# Fitting a minibinder to an acidic helical face

How can a small protein grip a surface where greasy side chains lie among carboxylates? Covering nonpolar groups is favorable, but burying a charge without a partner is costly. The target here, a bacterial rubrerythrin diiron-binding domain-containing protein, presents such a face to a 71-residue helical minibinder. All structures and effects on binding come from computer prediction, and none has been measured.

Target sequence: MLEQEQVDYLNLLIENELAVGRLYEAYAKKSESKSDFWMKLFAEEKEHAEWIMLLSEEVDRKDMVLKKGSVSKTEIQESIDETQKELDRFLSSKINHISHKEQLLVALKKEKSLLEREFFSFFETSSSELKVLLEKLKKETTLHKERIEEELEGEENK

Starting binder: MEEDKEVAEEVKKELEKFNGNSEIVRNIFKDDSNPKAAKIILRYIRIFKKYGIEDKEGVERFFRLLEVLLK

A model of the two together, with the target as the first chain:
């Protein structure tokens, strides 16, 4: 497989994490009482982008293979574009009426989509260190979903 | 090469905007012949800036991770 194809793929995954992070940062900056919740998610999305960037450096040096039949570059680009449209919608609101609950529902849909698309399962490697990193990325997405679900429960009990 | 030197100069400029005479700038360039680290740091800065993210702590964290990778 061509190295450029893998590089393009990894760059799109990096950009996807940053697009999601930017959305969470925007929620944090406009929130009066929930800024810390969103800032923690933003910080974690930045870390995920950094981990994928480190993975891309390992692709140049070690046996790491992108599986055939993985999520297409077009699907990753669609995810980025969907996230950017939501960010644009949020920032263009004349009044800050997109509620914390609505923000949580958007975020939950996004995190569930990431899990269903299995973006992080498409790489195979013989490196035990890289396997641990890939598994950590998948677990972190599951943890994000669970935290958002817990926060939604808190909103519903008010 | 000339390309590597240009990259290193650009990284120094970008990092000085964040830190001035910071420890990060000194650590990255304590060996002037380390063009690979400069390229990777510049890539980090450019991609994160594309998404409007400029974060001193993030650059420091990534540099520390990079030191482990490149040793």
């Amino acid at each position: 497989m061509l190295e450029q194809e893998q590089v393009d793929y990894l760059n799109l995954l990096i950009e996807n994490e940053l697009a999601v992070g930017r959305l969470y940062e925007a929620y944090a900056k406009k929130s009066e009482s929930k800024s810390d919740f969103w800032m923690k998610l933003f910080a974690e999305e930045k870390e995920h982008a950094e981990w994928i960037m480190l993975l891309s450096e390992e692709v140049d040096r070690k046996d790491m293979v992108l599986k055939k039949g993985s999520v297409s570059k077009t699907e990753i680009q669609e995810s980025i574009d969907e996230t950017q449209k939501e960010l644009d919608r949020f920032l263009s609101s004349k009044i800050n009426h997109i509620s914390h609950k609505e923000q949580l529902l958007v975020a939950l849909k996004k995190e569930k989509s990431l899990l269903e698309r299995e973006f992080f399962s498409f790489f195979e490697t013989s490196s035990s260190e890289l396997k641990v990193l890939l598994e950590k990325l998948k677990k972190e997405t599951t943890l994000h979903k669970e935290r958002i679900e817990e926060e939604l429960e808190g909103e519903e009990n008010k | 090469m000339e390309e590597d030197k240009e990259v290193a100069e650009e990284v120094k400029k970008e990092l000085e905007k964040f830190n001035g005479n910071s420890e990060i700038v000194r650590n990255i360039f304590k060996d002037d012949s380390n063009p690979k680290a400069a390229k990777i740091i510049l890539r980090y800065i450019r991609i994160f800036k594309k998404y409007g993210i400029e974060d001193k702590e993030g650059v420091e964290r990534f540099f520390r991770l990079l030191e482990v990778l490149l040793k």

The binder's third and fourth helices and their connecting loop lie against the target's nonpolar Ile14, Leu18, Met53 and Leu54, flanked by its Glu15, Glu50, Glu57 and Glu58. Edited residues always belong to the binder, and the partners they touch belong to the target. Each chain has an Arg61. The starting binder is the best design so far until a mutant displaces it.

## 1. Ile40Val and Leu69Lys

Ile40 rests against the target's Glu57, and Leu69 against Glu58. With both edited, predicted affinity is far lower, and the model cannot place the binder reliably. Lysine might seem suited to a nearby glutamate, but lost nonpolar contact at either position could outweigh that attraction.

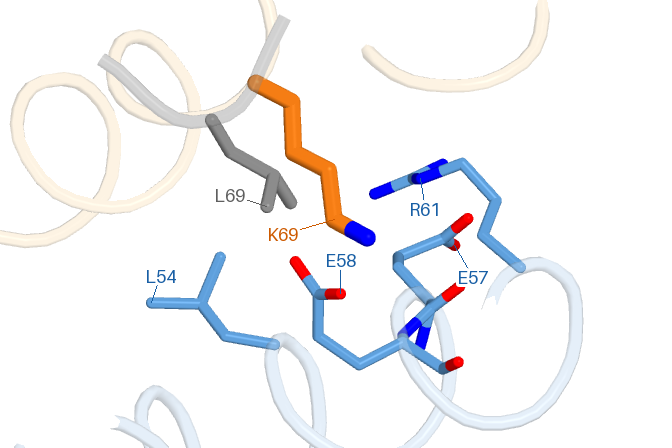
Leu69Lys, overlaid on the earlier pose near the target's Glu57 and Glu58, with the old side chain gray, the new one orange and target residues blue. Throughout, dashed lines are the polar contacts of just the one model drawn; only those that persist from model to model count as bonds in the text.

## 2. Arg43Ile, Tyr51Asp and Leu69Tyr

Arg43 hydrogen-bonds to the target's Asn11 and forms a salt bridge with Glu57. Tyr51 hydrogen-bonds to Glu15 and the Arg22 backbone while covering Leu18 and Ala19, and Leu69 touches Glu58. This mutant is expected to be a much weaker binder, with no dependable pose. Isoleucine cannot make arginine's polar bonds, and Asp51 would probably repel Glu15.

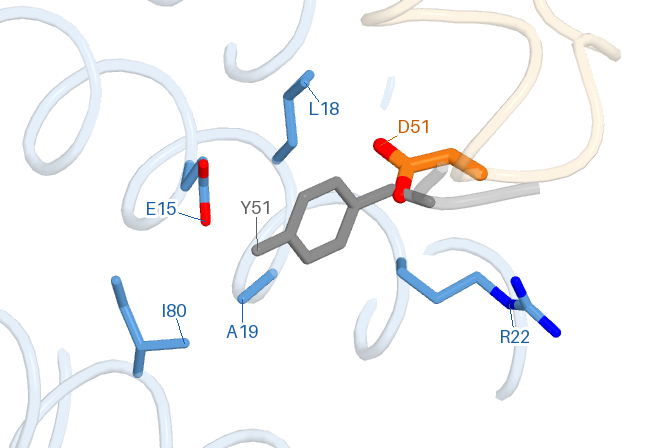
Tyr51Asp on the earlier pose, beside the target's Glu15, Leu18, Ala19 and Arg22.

## 3. Phe48Tyr, Ile53Phe and Leu70Ile

Phe48 sits on the target's Leu18 and Met53, Ile53 meets Phe42 and Lys46, and Leu70 grazes the target's Arg61. Predicted affinity is lower, and the binding geometry is uncertain. A buried hydroxyl at 48 or crowding at 53 could be responsible.

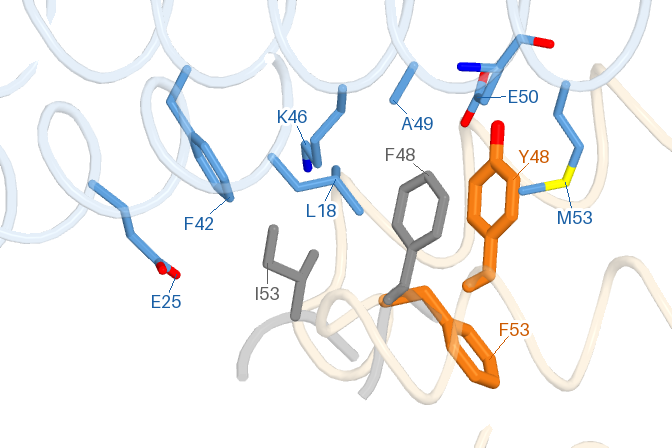
Phe48Tyr and Ile53Phe on the earlier pose, near the target's Leu18, Phe42, Lys46 and Met53.

## 4. Tyr44His, Ile53Leu and Leu65Lys

Tyr44 leans on the target's Met53, Ile53 on Phe42 and Lys46, and Leu65 on Leu54. The mutant is expected to be a stronger binder and becomes the best design so far.

His44 keeps Met53 and hydrogen-bonds to Glu50, while Leu53 reaches Leu18, Arg22 and Phe42. Lys65 lies along Trp51 and Leu54 and forms salt bridges with Glu47 and Glu50. The shared gain plausibly comes from pairing with carboxylates while preserving nonpolar contact.

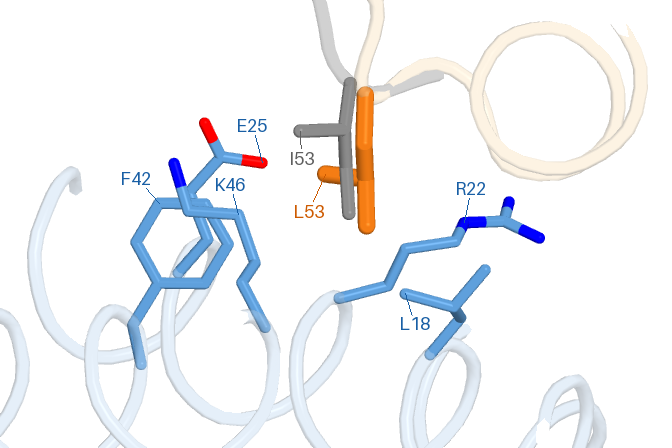
Ile53Leu among the target's Leu18, Arg22, Phe42 and Lys46.

## 5. Ile47Leu, Phe62Glu and Leu66Val

Ile47 contacts the target's Ile14, Glu15 and Leu18. Phe62 covers Glu50, Met53 and Leu54, and Leu66 also meets Leu54. Predicted affinity falls steeply, and no trustworthy complex emerges. Glu62 is the likeliest culprit, since it would replace a ring with a negative charge beside Glu50.

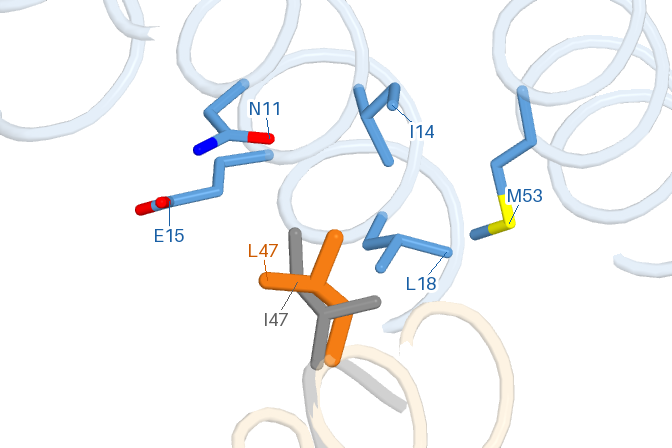
Ile47Leu near the target's Ile14, Glu15 and Leu18.

## 6. Lys65Leu and Lys71Tyr

Lys65 pairs with the target's Glu47 and Glu50 and lies along Trp51 and Leu54, while the terminal Lys71 only brushes the target's Arg61. A much weaker binder is expected, and its placement is unresolved. Restoring leucine removes the charge behind those salt bridges, which suggests that they matter, although Tyr71 may contribute.

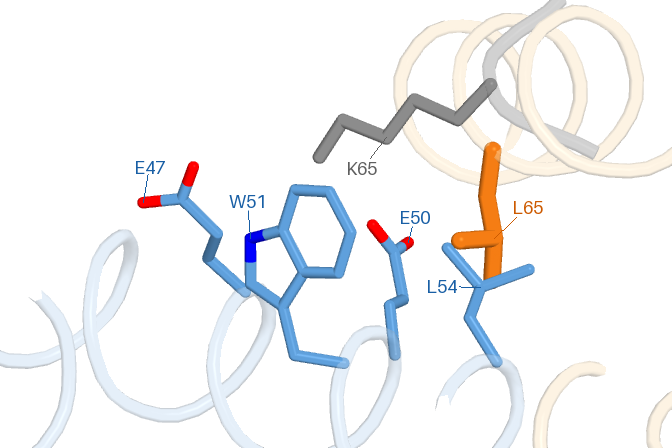
Lys65Leu on the earlier pose, beside the target's Glu47, Glu50, Trp51 and Leu54.

## 7. Val11Ala and Leu69Phe

Val11, in the first helix, has no lasting target contact. Leu69 touches the target's Leu54 and Glu58 and hydrogen-bonds through the backbone with its Arg61. Predicted affinity is far lower. With no reliable pose, the contacts cannot explain why.

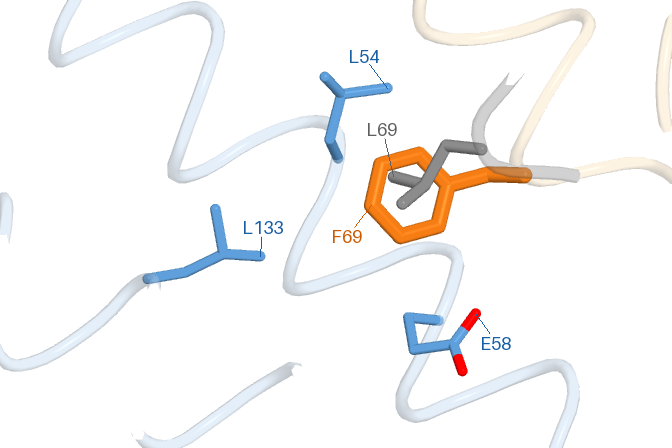
Leu69Phe near the target's Leu54 and Glu58.

## 8. Ile47Leu, Tyr51Leu and Leu53Arg

Ile47, Tyr51 and Leu53 surround the target's Leu18. Tyr51 also hydrogen-bonds to Glu15, and Leu53 touches Arg22 and Phe42. The mutant is expected to be a far weaker binder and does not dock convincingly. Leu51 cannot supply the bond to Glu15, and Arg53 would bring like charge near Arg22. Either might disrupt this patch.

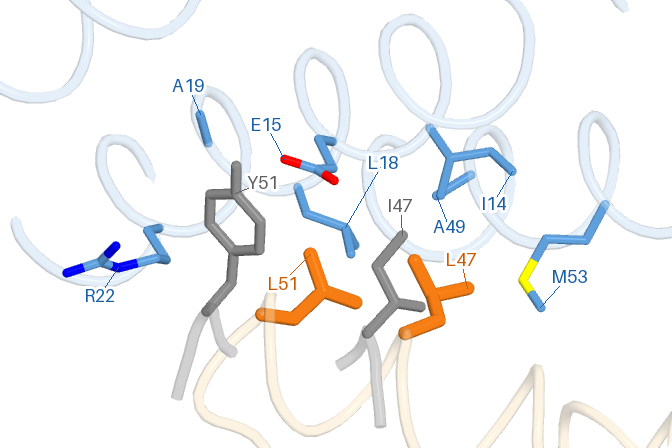
Tyr51Leu and Ile47Leu on the earlier pose, near the target's Ile14, Glu15 and Leu18.

## 9. Ile47Tyr, Gly58Thr and Leu69Phe

Ile47 touches the target's Ile14, Glu15 and Leu18, Gly58 skims Glu50, and Leu69 meets Leu54, Glu58 and the target's Arg61. Predicted affinity is higher, making this the best design so far.

The binder shifts. Tyr47 contacts Met53 and hydrogen-bonds to Asn11, which the binder's Arg43 releases. Thr58 hydrogen-bonds to Lys46, and Phe69 lies against Glu57, Glu58 and the target's Arg61. The new hydroxyl groups may help anchor the pose. Phe69 also appears in mutant 7, so its effect evidently depends on the accompanying residues.

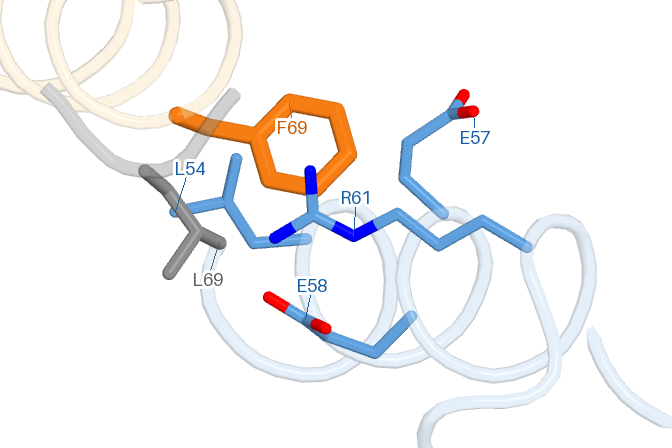
Leu69Phe beside the target's Leu54, Glu57, Glu58 and Arg61.

## 10. Asn34Lys, Lys36Arg and Arg61Ser

Neither Asn34 nor Lys36 steadily touches the target, whereas the binder's Arg61 forms a salt bridge with Glu50. This mutant is expected to be a weaker binder. Arg36 gains a salt bridge with the target's Asp60, but Ser61 has no partner, and the binder's Phe48 loses Met53. Giving up the Glu50 pairing probably costs more than the new bridge returns.

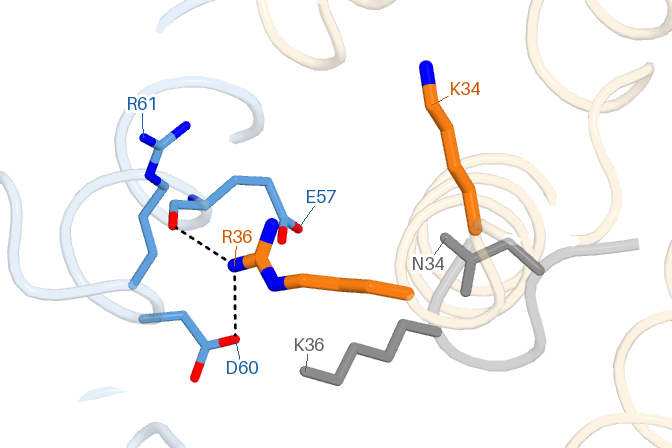
Lys36Arg and Asn34Lys, with the target's Glu57, Asp60 and Arg61.

## 11. Gly20Val, Ser22Lys and Leu66Ile

Gly20 and Ser22 lack steady target contacts, and Leu66 rests on the target's Leu54. Predicted affinity drops sharply, and the pose becomes uncertain. Valine may strain a loop that needs glycine's flexibility, or the branched Ile66 may fit its helix poorly.

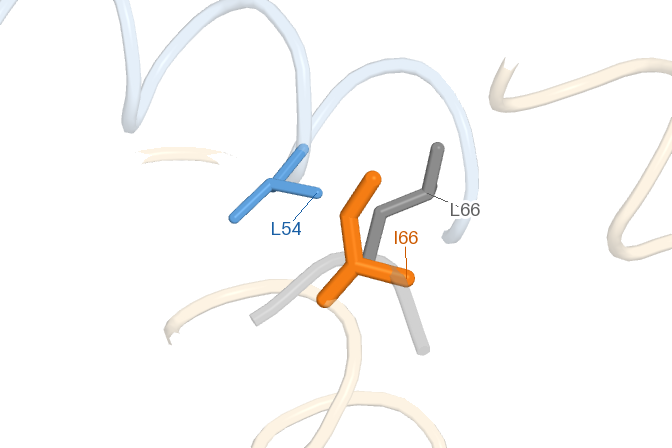
Leu66Ile beside the target's Leu54.

## 12. Ser22Lys, Lys36Arg and Phe63Leu

None of the original residues here holds a steady contact with the target. The mutant is expected to be a stronger binder and takes over as the best design so far.

The pose shifts again. Only Arg36 among the new residues reaches the target, pairing with Glu58 despite the like charge of the target's Arg61 nearby. The binder's Lys39 replaces Arg43 as Glu57's salt-bridge partner, and Arg43 regains Asn11. This rearrangement may explain the gain. Since Arg36 and Lys22 also occur in mutants 10 and 11, respectively, neither guarantees improvement.

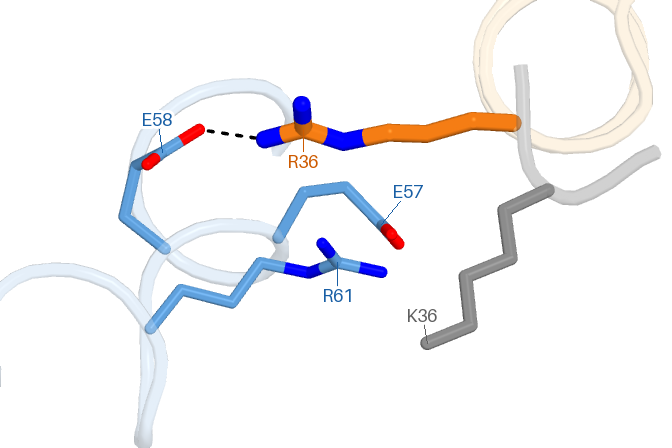
Lys36Arg near the target's Glu57, Glu58 and Arg61, with the old binder overlaid on the new pose.

## 13. Ile40Leu, Tyr51Trp and Phe62Asp

Ile40 contacts the target's Leu54 and Glu57, Tyr51 bonds to Glu15 while covering Leu18, Ala19 and Arg22, and Phe62 lies on Glu50 and Leu54. Predicted affinity is much lower, with no settled pose. As in mutant 5, an acid at 62 would likely repel Glu50. Tryptophan also lacks tyrosine's hydroxyl.

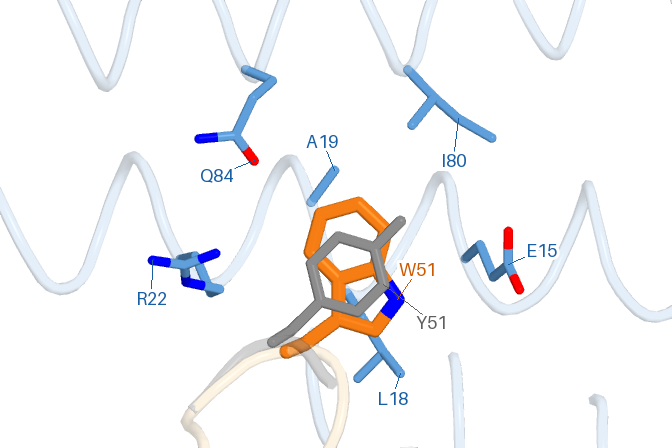
Tyr51Trp near the target's Glu15, Leu18, Ala19 and Arg22.

## 14. Val11Ala and Val68Ala

Neither valine makes steady contact with the target. Predicted affinity rises, and this becomes the best design so far. The alanines make no steady contact either, and the binder's Lys39 loses its bridge to Glu57, so the interface does not explain the gain. Alanine's preference for helices may help, though Ala11 accompanies a large predicted loss in mutant 7.

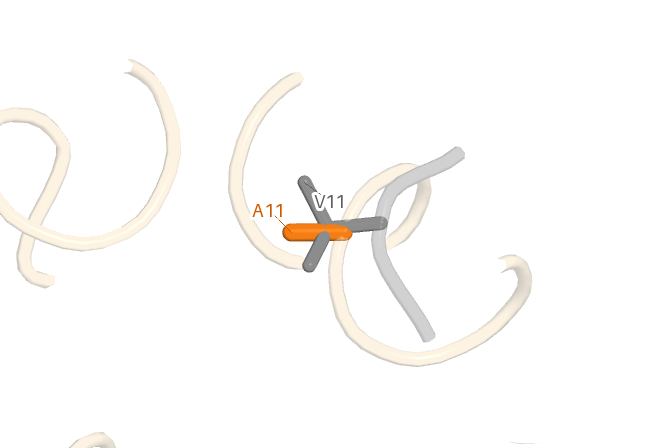
Val11Ala, with no target residue close enough to draw.

## 15. Asn19Gly, Val59Leu and Leu66Ile

Asn19 and Val59 have no steady target partners, and Leu66 now only grazes the target's Leu54. A much weaker binder is expected. Ile66 presses on Leu54 and salt bridges form elsewhere, but the binder's Arg43 and His44 lose their hydrogen bonds to Asn11 and Glu50. The edits may disturb how the helices sit together.

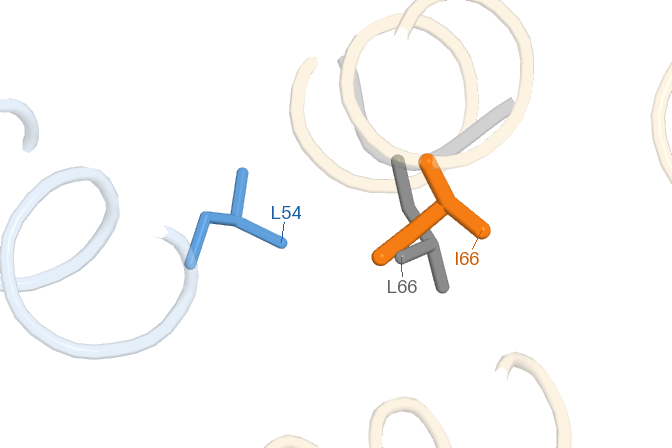
Leu66Ile next to the target's Leu54.

## 16. Glu10Lys, Ser33Asn and Ile41Phe

These residues all lack lasting contact with the target. For this mutant, predicted affinity is far lower. The replacements also stay off the interface, yet the same hydrogen bonds disappear as in mutant 15. An indirect effect seems likely, perhaps from fitting the larger Phe41 into the binder's third helix.

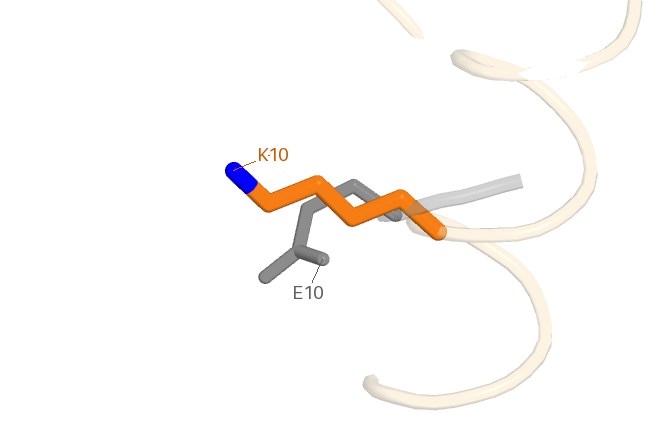
Glu10Lys, with no target residue near enough to show.

## 17. Phe48Lys, Tyr51Gln and Leu66Gln

Phe48 nestles among the target's Leu18, Lys46, Ala49, Glu50 and Met53. Tyr51 bonds to Glu15 and covers Leu18 and Ala19, while Leu66 brushes Leu54. The mutant is expected to be a far weaker binder, and the model finds no convincing complex. Replacing both rings with polar chains probably leaves the nonpolar patch poorly covered.

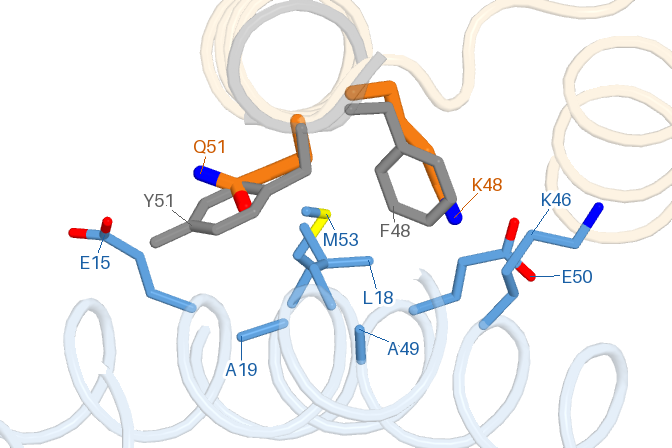
Phe48Lys and Tyr51Gln on the earlier pose, near the target's Glu15, Leu18, Lys46 and Met53.

## What this target wants

Mutant 14 is the best overall, carrying the edits of mutants 4, 9, 12 and 14. Its modelled interface is confident, and its predicted affinity is far higher than the starting binder's.

Final binder: MEEDKEVAEEAKKELEKFNGNKEIVRNIFKDDSNPRAAKIILRHIRYFKKYGLEDKETVERFLRKLEAFLK

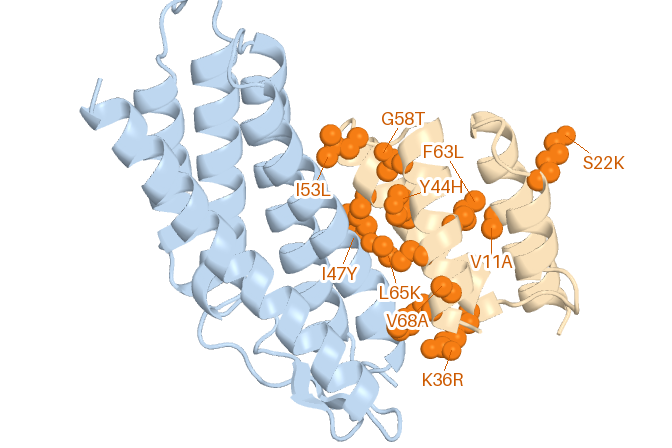
The final complex, with the target pale blue, the binder pale orange and side chains that differ from the start as orange spheres.

The predictions favor nonpolar cover at the center: binder Phe48 and Leu53 around the target's Leu18, and Ile40, Phe62 and Phe69 around its Leu54. Tyrosines at 47 and 51 add both surface contact and hydrogen bonds, to the target's Asn11 and Glu15, respectively.

Around that center, they favor hydrogen-bond donors and long basic side chains. Binder His44, Arg61 and Lys65 converge on the target's Glu50, while Arg43 reaches Asn11 and Ser56, Thr58 meets Lys46, Lys50 pairs with Glu15, and Arg36 with Glu58.

Because edits come in groups, individual credit remains uncertain. Still, the predictions argue against acids at binder positions 51 and 62, against removing the positive charge at 61 or 65, and against replacing Phe48, Tyr51 or Leu66. Even edits away from the target need care, since they can change how the whole interface sits.